A nanobody against a Flavobacterium branchiophilum phage envelope protein

The target was a phage envelope protein from Flavobacterium branchiophilum, possibly a single domain of it: MFTLNQIIVAHQEVKSAADFPFLMQNLFNIGVKSFETFVANGQTIYTGVAGFQLKTAPLYEALLVNQTTDSQLFMSKLKDHQQQKTDFPTFCSDCAKTGIAKWEVCLEQWTCTYFDSQGHNVLIENIPN

The starting nanobody, numbered sequentially rather than by an antibody scheme, was: QVQLQESGGGLVQAGGSLRLSCAASGRTLSDYVVGWFRQAPGTEREFVAAIEASSGSTYYADSVKGRFTISIDKAKNTVYLQMNSLKPEDTAVYYCAALSLNSAMSPKNYWGQGTQVTVSS

Backbone model:
Amino acid sequence: MFTLNQIIVAHQEVKSAADFPFLMQNLFNIGVKSFETFVANGQTIYTGVAGFQLKTAPLYEALLVNQTTDSQLFMSKLKDHQQQKTDFPTFCSDCAKTGIAKWEVCLEQWTCTYFDSQGHNVLIENIPN
Amino acid sequence: QVQLQESGGGLVQAGGSLRLSCAASGRTLSDYVVGWFRQAPGTEREFVAAIEASSGSTYYADSVKGRFTISIDKAKNTVYLQMNSLKPEDTAVYYCAALSLNSAMSPKNYWGQGTQVTVSS
Repeated sequence: MFTLNQIIVAHQEVKSAADFPFLMQNLFNIGVKSFETFVANGQTIYTGVAGFQLKTAPLYEALLVNQTTDSQLFMSKLKDHQQQKTDFPTFCSDCAKTGIAKWEVCLEQWTCTYFDSQGHNVLIENIPN
Repeated sequence: QVQLQESGGGLVQAGGSLRLSCAASGRTLSDYVVGWFRQAPGTEREFVAAIEASSGSTYYADSVKGRFTISIDKAKNTVYLQMNSLKPEDTAVYYCAALSLNSAMSPKNYWGQGTQVTVSS
């Protein structure tokens, strides 16, 4: 299937959030259907056809994800992150504190969905195309 | 922000060795995949090698496997590319990059300015 080399190559031309649709197309072309990032350890899982998966290494020791969700505070922290006011570890800490356990980018639907610790959708964003 | 500075390029004869360094400042490399890419005049930039900073896992282009070794010194926040058995076709500008593979619709990659490697026959 796809390899981490191919994922790395797909990322090399990205300069800003405006390139995200281009990145999504490149990942789709190598066979990625979705990817999920887990707040508890920063691991990303890329999923392809027939259940094929490729996992990055965990980035840090476990964060405790709050079982209570504060969706309005989360949306504020997400906006800050998308404006590059916070780095990835800070955003993951914000997610944990506001009750977000993971997000999933679906390359077939062109969405990014944020889930609480019970698996409920907290926010669905459409990826511009 | 991550700032990357490459060093260690130069002129070397075929069969020789060079060691490239990529020193990072501003933030640790711990949440990045750090890679080396190269570009010769009139060609597209090509992948050379990468390392996941958190795990130490390494990845190589087929053209350099067995000759190049990527490594990281986390305490110095520096990635190295040891290049052995150099060939004229390795001549290129070598770029270091810190790539975020896990961003939620906000990918941010950082690039160095490049260092020239010239391998004479």

Every structure and binding effect described here was computed, not measured.

The first step made A104P in CDR3, where alanine lay against target F91 and W103. Predicted binding after the mutation was weaker. Proline kept those neighbors and reached target Y114, but binder L101 lost its backbone hydrogen bond to target Y46, suggesting that the rigid ring disturbed the loop. The starting design remained the template, the best design so far and the basis for the next mutation.

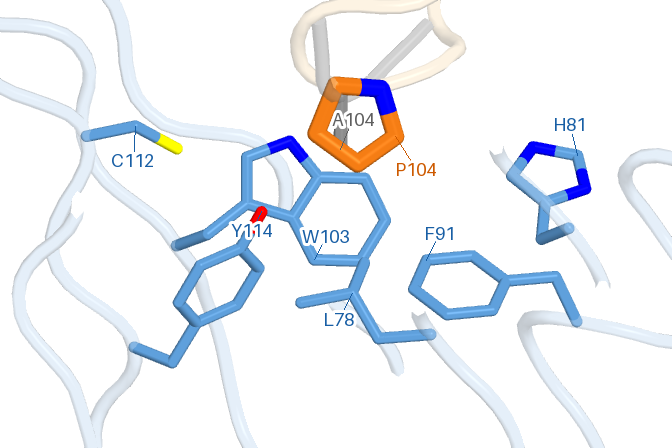
A104P, with the old side chain in gray, the new one in orange and target residues, including F91, W103 and Y114, in blue. Throughout, dashed lines are the polar contacts of just the one model drawn; the discussion ignores those that don't recur across predictions.

M105F replaced a CDR3 methionine nestled among target F20, C112, E125 and I127. The computed verdict on binding was unfavorable, and methionine stayed. Phenylalanine retained these contacts and added target Q82, while binder R45 lost a hydrogen bond to target Q12. A flexible chain may have fitted the site better than a flat ring.

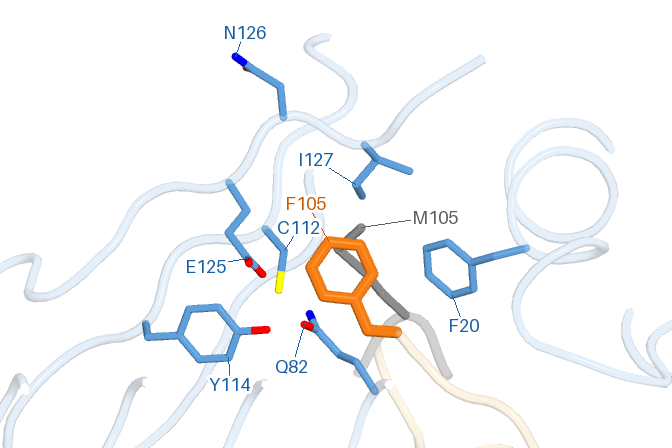
M105F with target F20, Q82, C112, E125 and I127.

D31P changed a CDR1 aspartate that rested on target P89. In the model, binding moved upward, and this design became the template. Proline still met P89, and binder A104 gained target Y114, although binder R27 lost some contact with target D87. An uncharged residue probably suited the nonpolar P89 ring better.

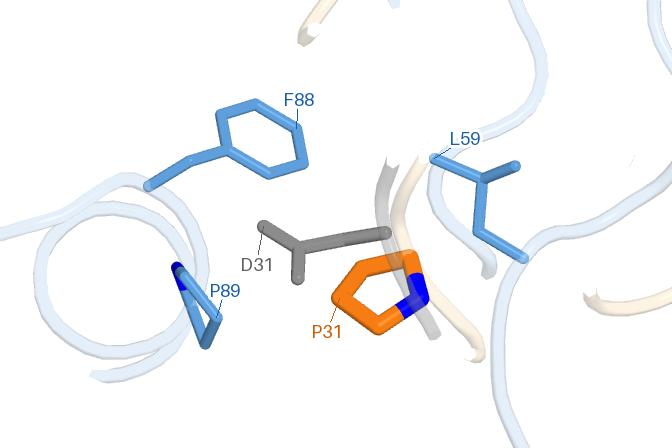
D31P with target L59, F88 and P89.

S106P removed a CDR3 serine that touched target H81 and Q82 and hydrogen-bonded to the H81 backbone. The prediction was a loss in affinity, so serine was kept. Proline contacted target A17 and F20 instead, and binder residues 102, 104 and 105 each shed a contact. Losing the polar anchor apparently unsettled the loop.

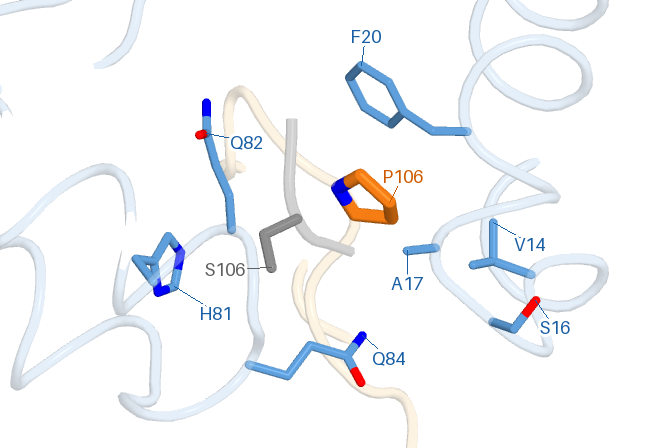
S106P with target A17, F20, H81 and Q82.

N102F altered a CDR3 asparagine that lay against target T37 and F88 and hydrogen-bonded to the G42 backbone. Its modelled effect was to weaken binding, and it was dropped. The ring went to target T44, Y46 and T56, and binder L101 lost its bond to Y46. Bulk here seemed to cost hydrogen bonds that the new packing could not replace.

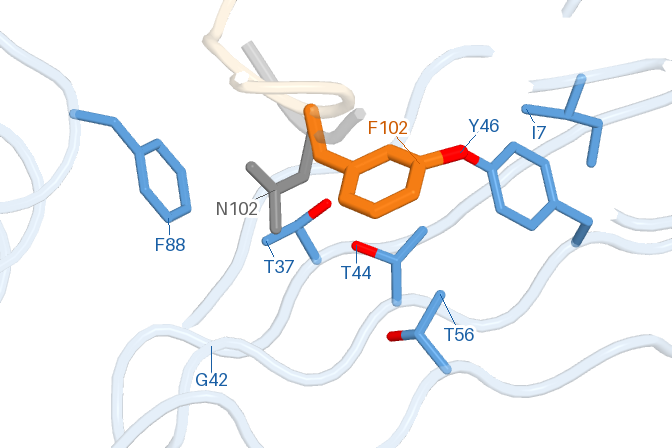
N102F with target T37, G42, T44, Y46, T56 and F88.

P31I returned to the CDR1 residue facing target P89. Predicted binding was about the same, and the template kept proline. Isoleucine held the same contact, suggesting that nonpolar character mattered more here than proline's rigidity.

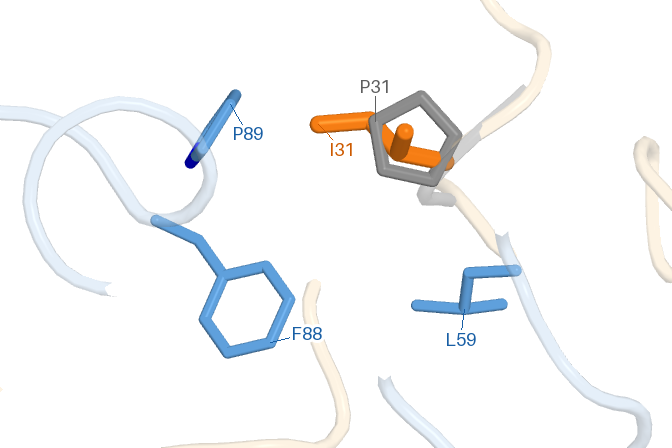
P31I with target L59, F88 and P89.

L101W enlarged a CDR3 leucine that touched target H11 and bonded through its backbone to target Y46. The computed verdict was strongly unfavorable, and leucine stayed. Tryptophan reached target I7, I8, T56 and L59 but gave up both original partners. Its large double ring probably could not fit without displacing the residue.

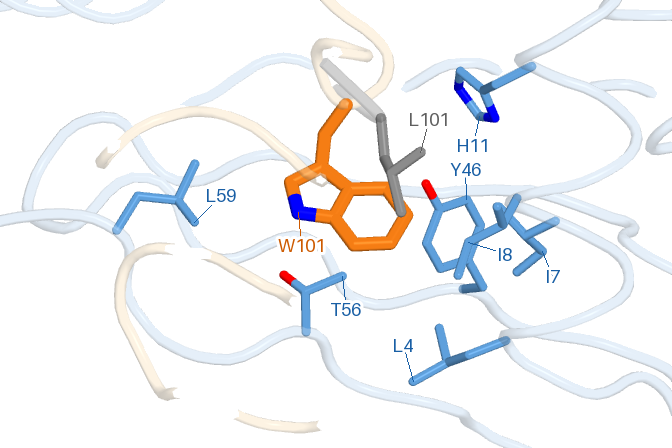
L101W with target I7, I8, H11, Y46, T56 and L59.

L101I swapped the same leucine, beside target H11 and Y46, for its isomer. Modelled binding moved downward, leaving the template unchanged. Isoleucine kept both partners and added a backbone bond to H11, but binder N102 lost target T37 and G42. Branching next to the backbone may have shifted this neighbor.

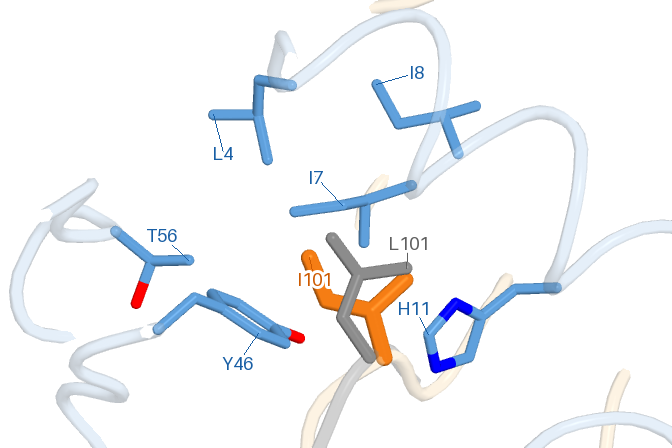
L101I with target I7, I8, H11 and Y46.

A104Q lengthened the alanine now surrounded by target F91, W103 and Y114. The prediction was a large loss in affinity, and alanine was retained. Glutamine kept F91 and W103 but lost Y114. Together with the proline result, this suggested a tight aromatic pocket, especially ill-suited to a long polar group.

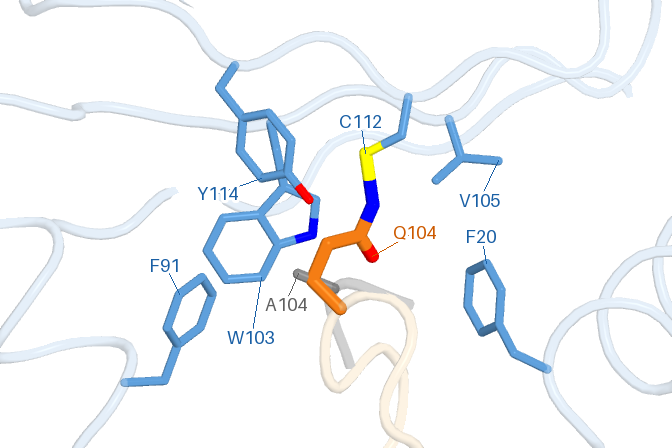
A104Q with target F91, W103 and Y114.

Y32E replaced a CDR1 tyrosine that only grazed target D87 and P89. It weakened predicted binding sharply and was discarded. Glutamate found no lasting partner, binder R27 lost a hydrogen bond to target T90, and binder N102 lost target T37 and G42. Repulsion from D87 was one possible cause, and loss of the ring's support for the binder's loops another.

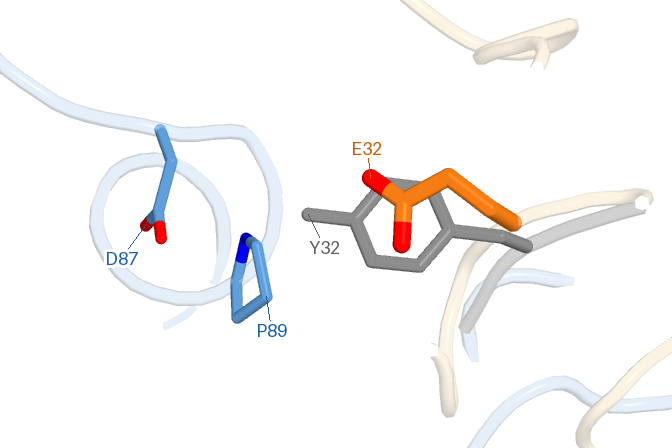
Y32E with target D87 and P89.

L101Q put an amide in place of the leucine beside target H11 and Y46. Computed binding was much weaker, so leucine stayed again. Glutamine touched H11 but lost the backbone bond to Y46, and binder N102 traded target T37, G42 and F88 for a bond to Y46. A polar side chain was probably a poor match for the nearby target I7 and I8.

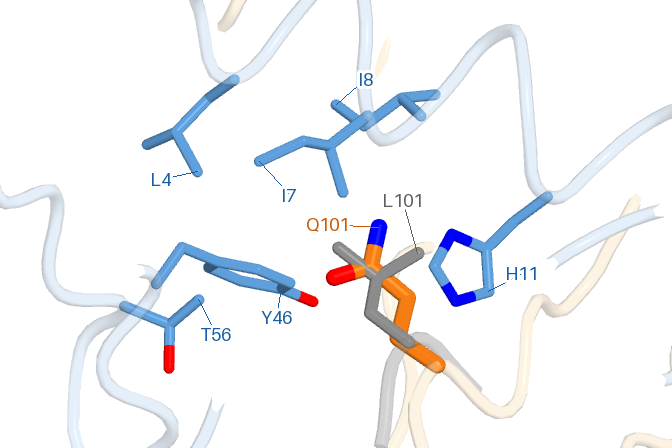
L101Q with target I7, I8, H11 and Y46.

S106T added a methyl group to the serine that touched target Q82 and bonded to the H81 backbone. The modelled verdict was unfavorable, and serine remained. Threonine hydrogen-bonded to H81 itself rather than its backbone, and binder P107 lost target A17. As with proline, the site seemed to leave little room for more than serine.

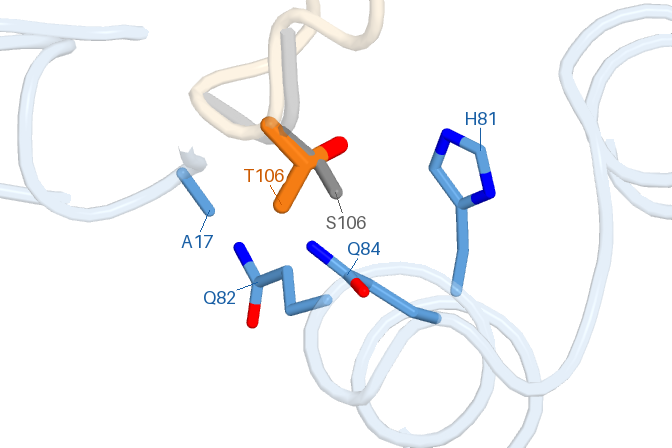
S106T with target A17, H81 and Q82.

A50I enlarged a CDR2 alanine in contact with target I8. Predicted binding fell steeply, and the mutation was not kept. Isoleucine still met I8, but in the binder's framework F47 lost target V9 and Y60 lost its backbone bond to target N5. The added bulk likely held the target helix away from the framework.

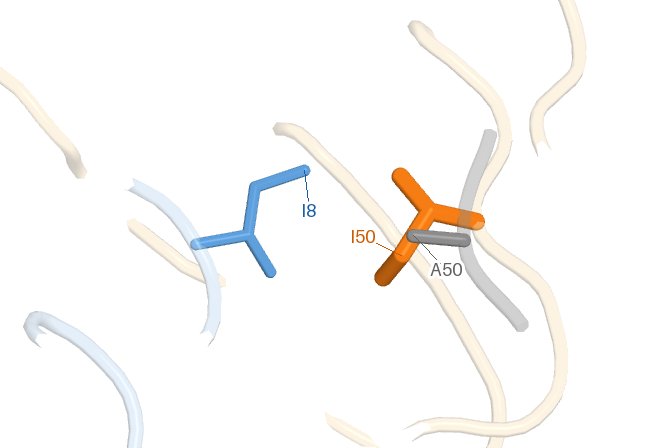
A50I with target I8.

N102G removed the side chain of the asparagine next to target T37, G42 and F88. The prediction was a gain in affinity, and this design became the template. The glycine backbone hydrogen-bonded to target T37, Y46 and W103, while binder L101 gave up its own bond to Y46 and binder A104 lost target F91. Where phenylalanine had added bulk, glycine probably let the main chain settle close to the target's strands.

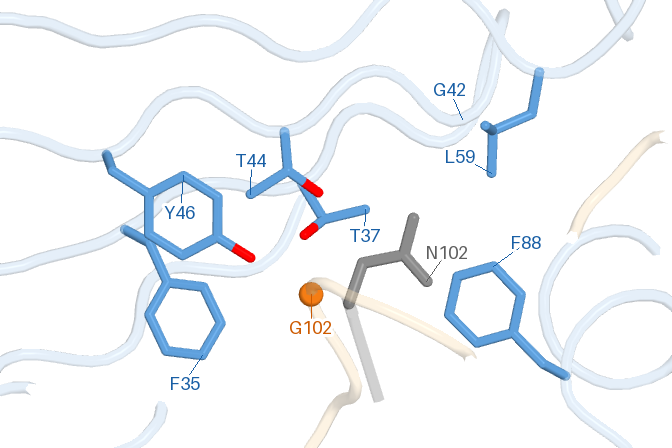
N102G with target F35, T37, G42, Y46 and F88.

L99R changed a CDR3 leucine that made only glancing contact with target I8 and H11. It weakened modelled binding and was set aside. Arginine leaned on H11, but binder R45 and W111 both lost target Q12. The long, charged chain may have disturbed the framework's hold on that helix.

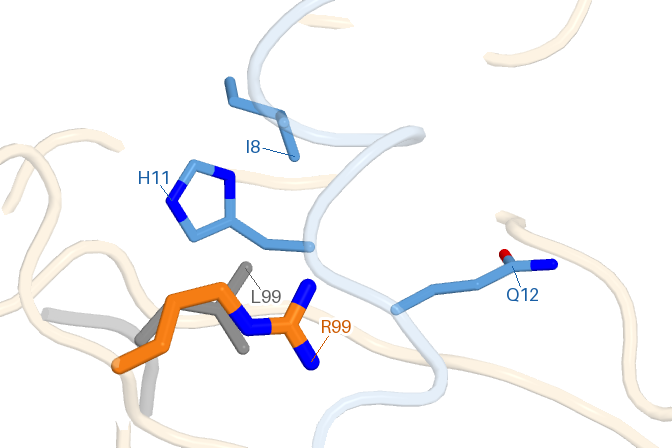
L99R with target I8, H11 and Q12.

P31Y+L101F changed both the CDR1 proline on target P89 and the CDR3 leucine on target H11. Predicted binding was stronger, and both mutations were carried forward. Binder Y31 kept P89 and added target Y60, while binder F101 spread across target L4, I7, I8 and H11. Unlike tryptophan, phenylalanine reached the nonpolar helix face without leaving H11, although tryptophan had been tried before N102G. Neither mutation was tested alone, so the gain could not be assigned to either.

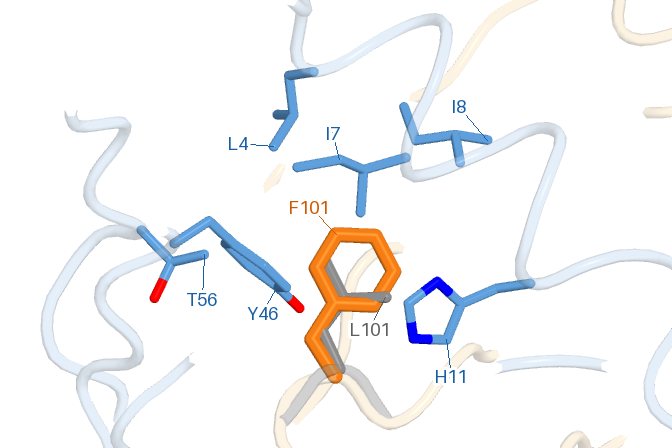
L101F with target L4, I7, I8 and H11.

This was the best design overall. It differed from the start by D31Y+L101F+N102G and was predicted to bind far better, with a confidently modelled interface: QVQLQESGGGLVQAGGSLRLSCAASGRTLSYYVVGWFRQAPGTEREFVAAIEASSGSTYYADSVKGRFTISIDKAKNTVYLQMNSLKPEDTAVYYCAALSFGSAMSPKNYWGQGTQVTVSS

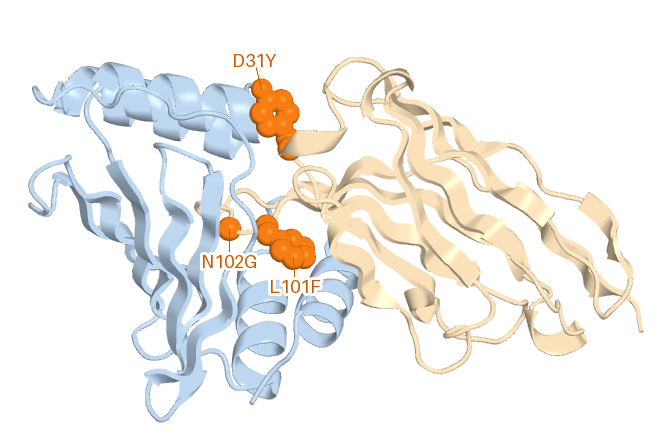
The final complex, with the target in pale blue, the binder in pale orange and the side chains that differ from the start as orange spheres.

The predictions favored a binder that held the target helix from L4 to Q12 with nonpolar and aromatic side chains, at binder V33, F37, F47, Y59, F101 and W111, backed by hydrogen bonds from binder R45 and Y60. Along CDR3 they favored glycine at 102 for backbone bonding, alanine at 104 in the aromatic pocket, flexible methionine at 105 and serine at 106 for the target H81 backbone. In CDR1 they favored an uncharged residue at 31 against target P89 and tyrosine at 32, with binder R27, never mutated, paired with target D87. They disfavored added bulk at binder 50, 102, 104 and 106, a ring at 105, glutamate at 32, arginine at 99, and a polar, beta-branched or oversized residue at 101. New contacts were seldom worth displacing the neighbors' existing ones.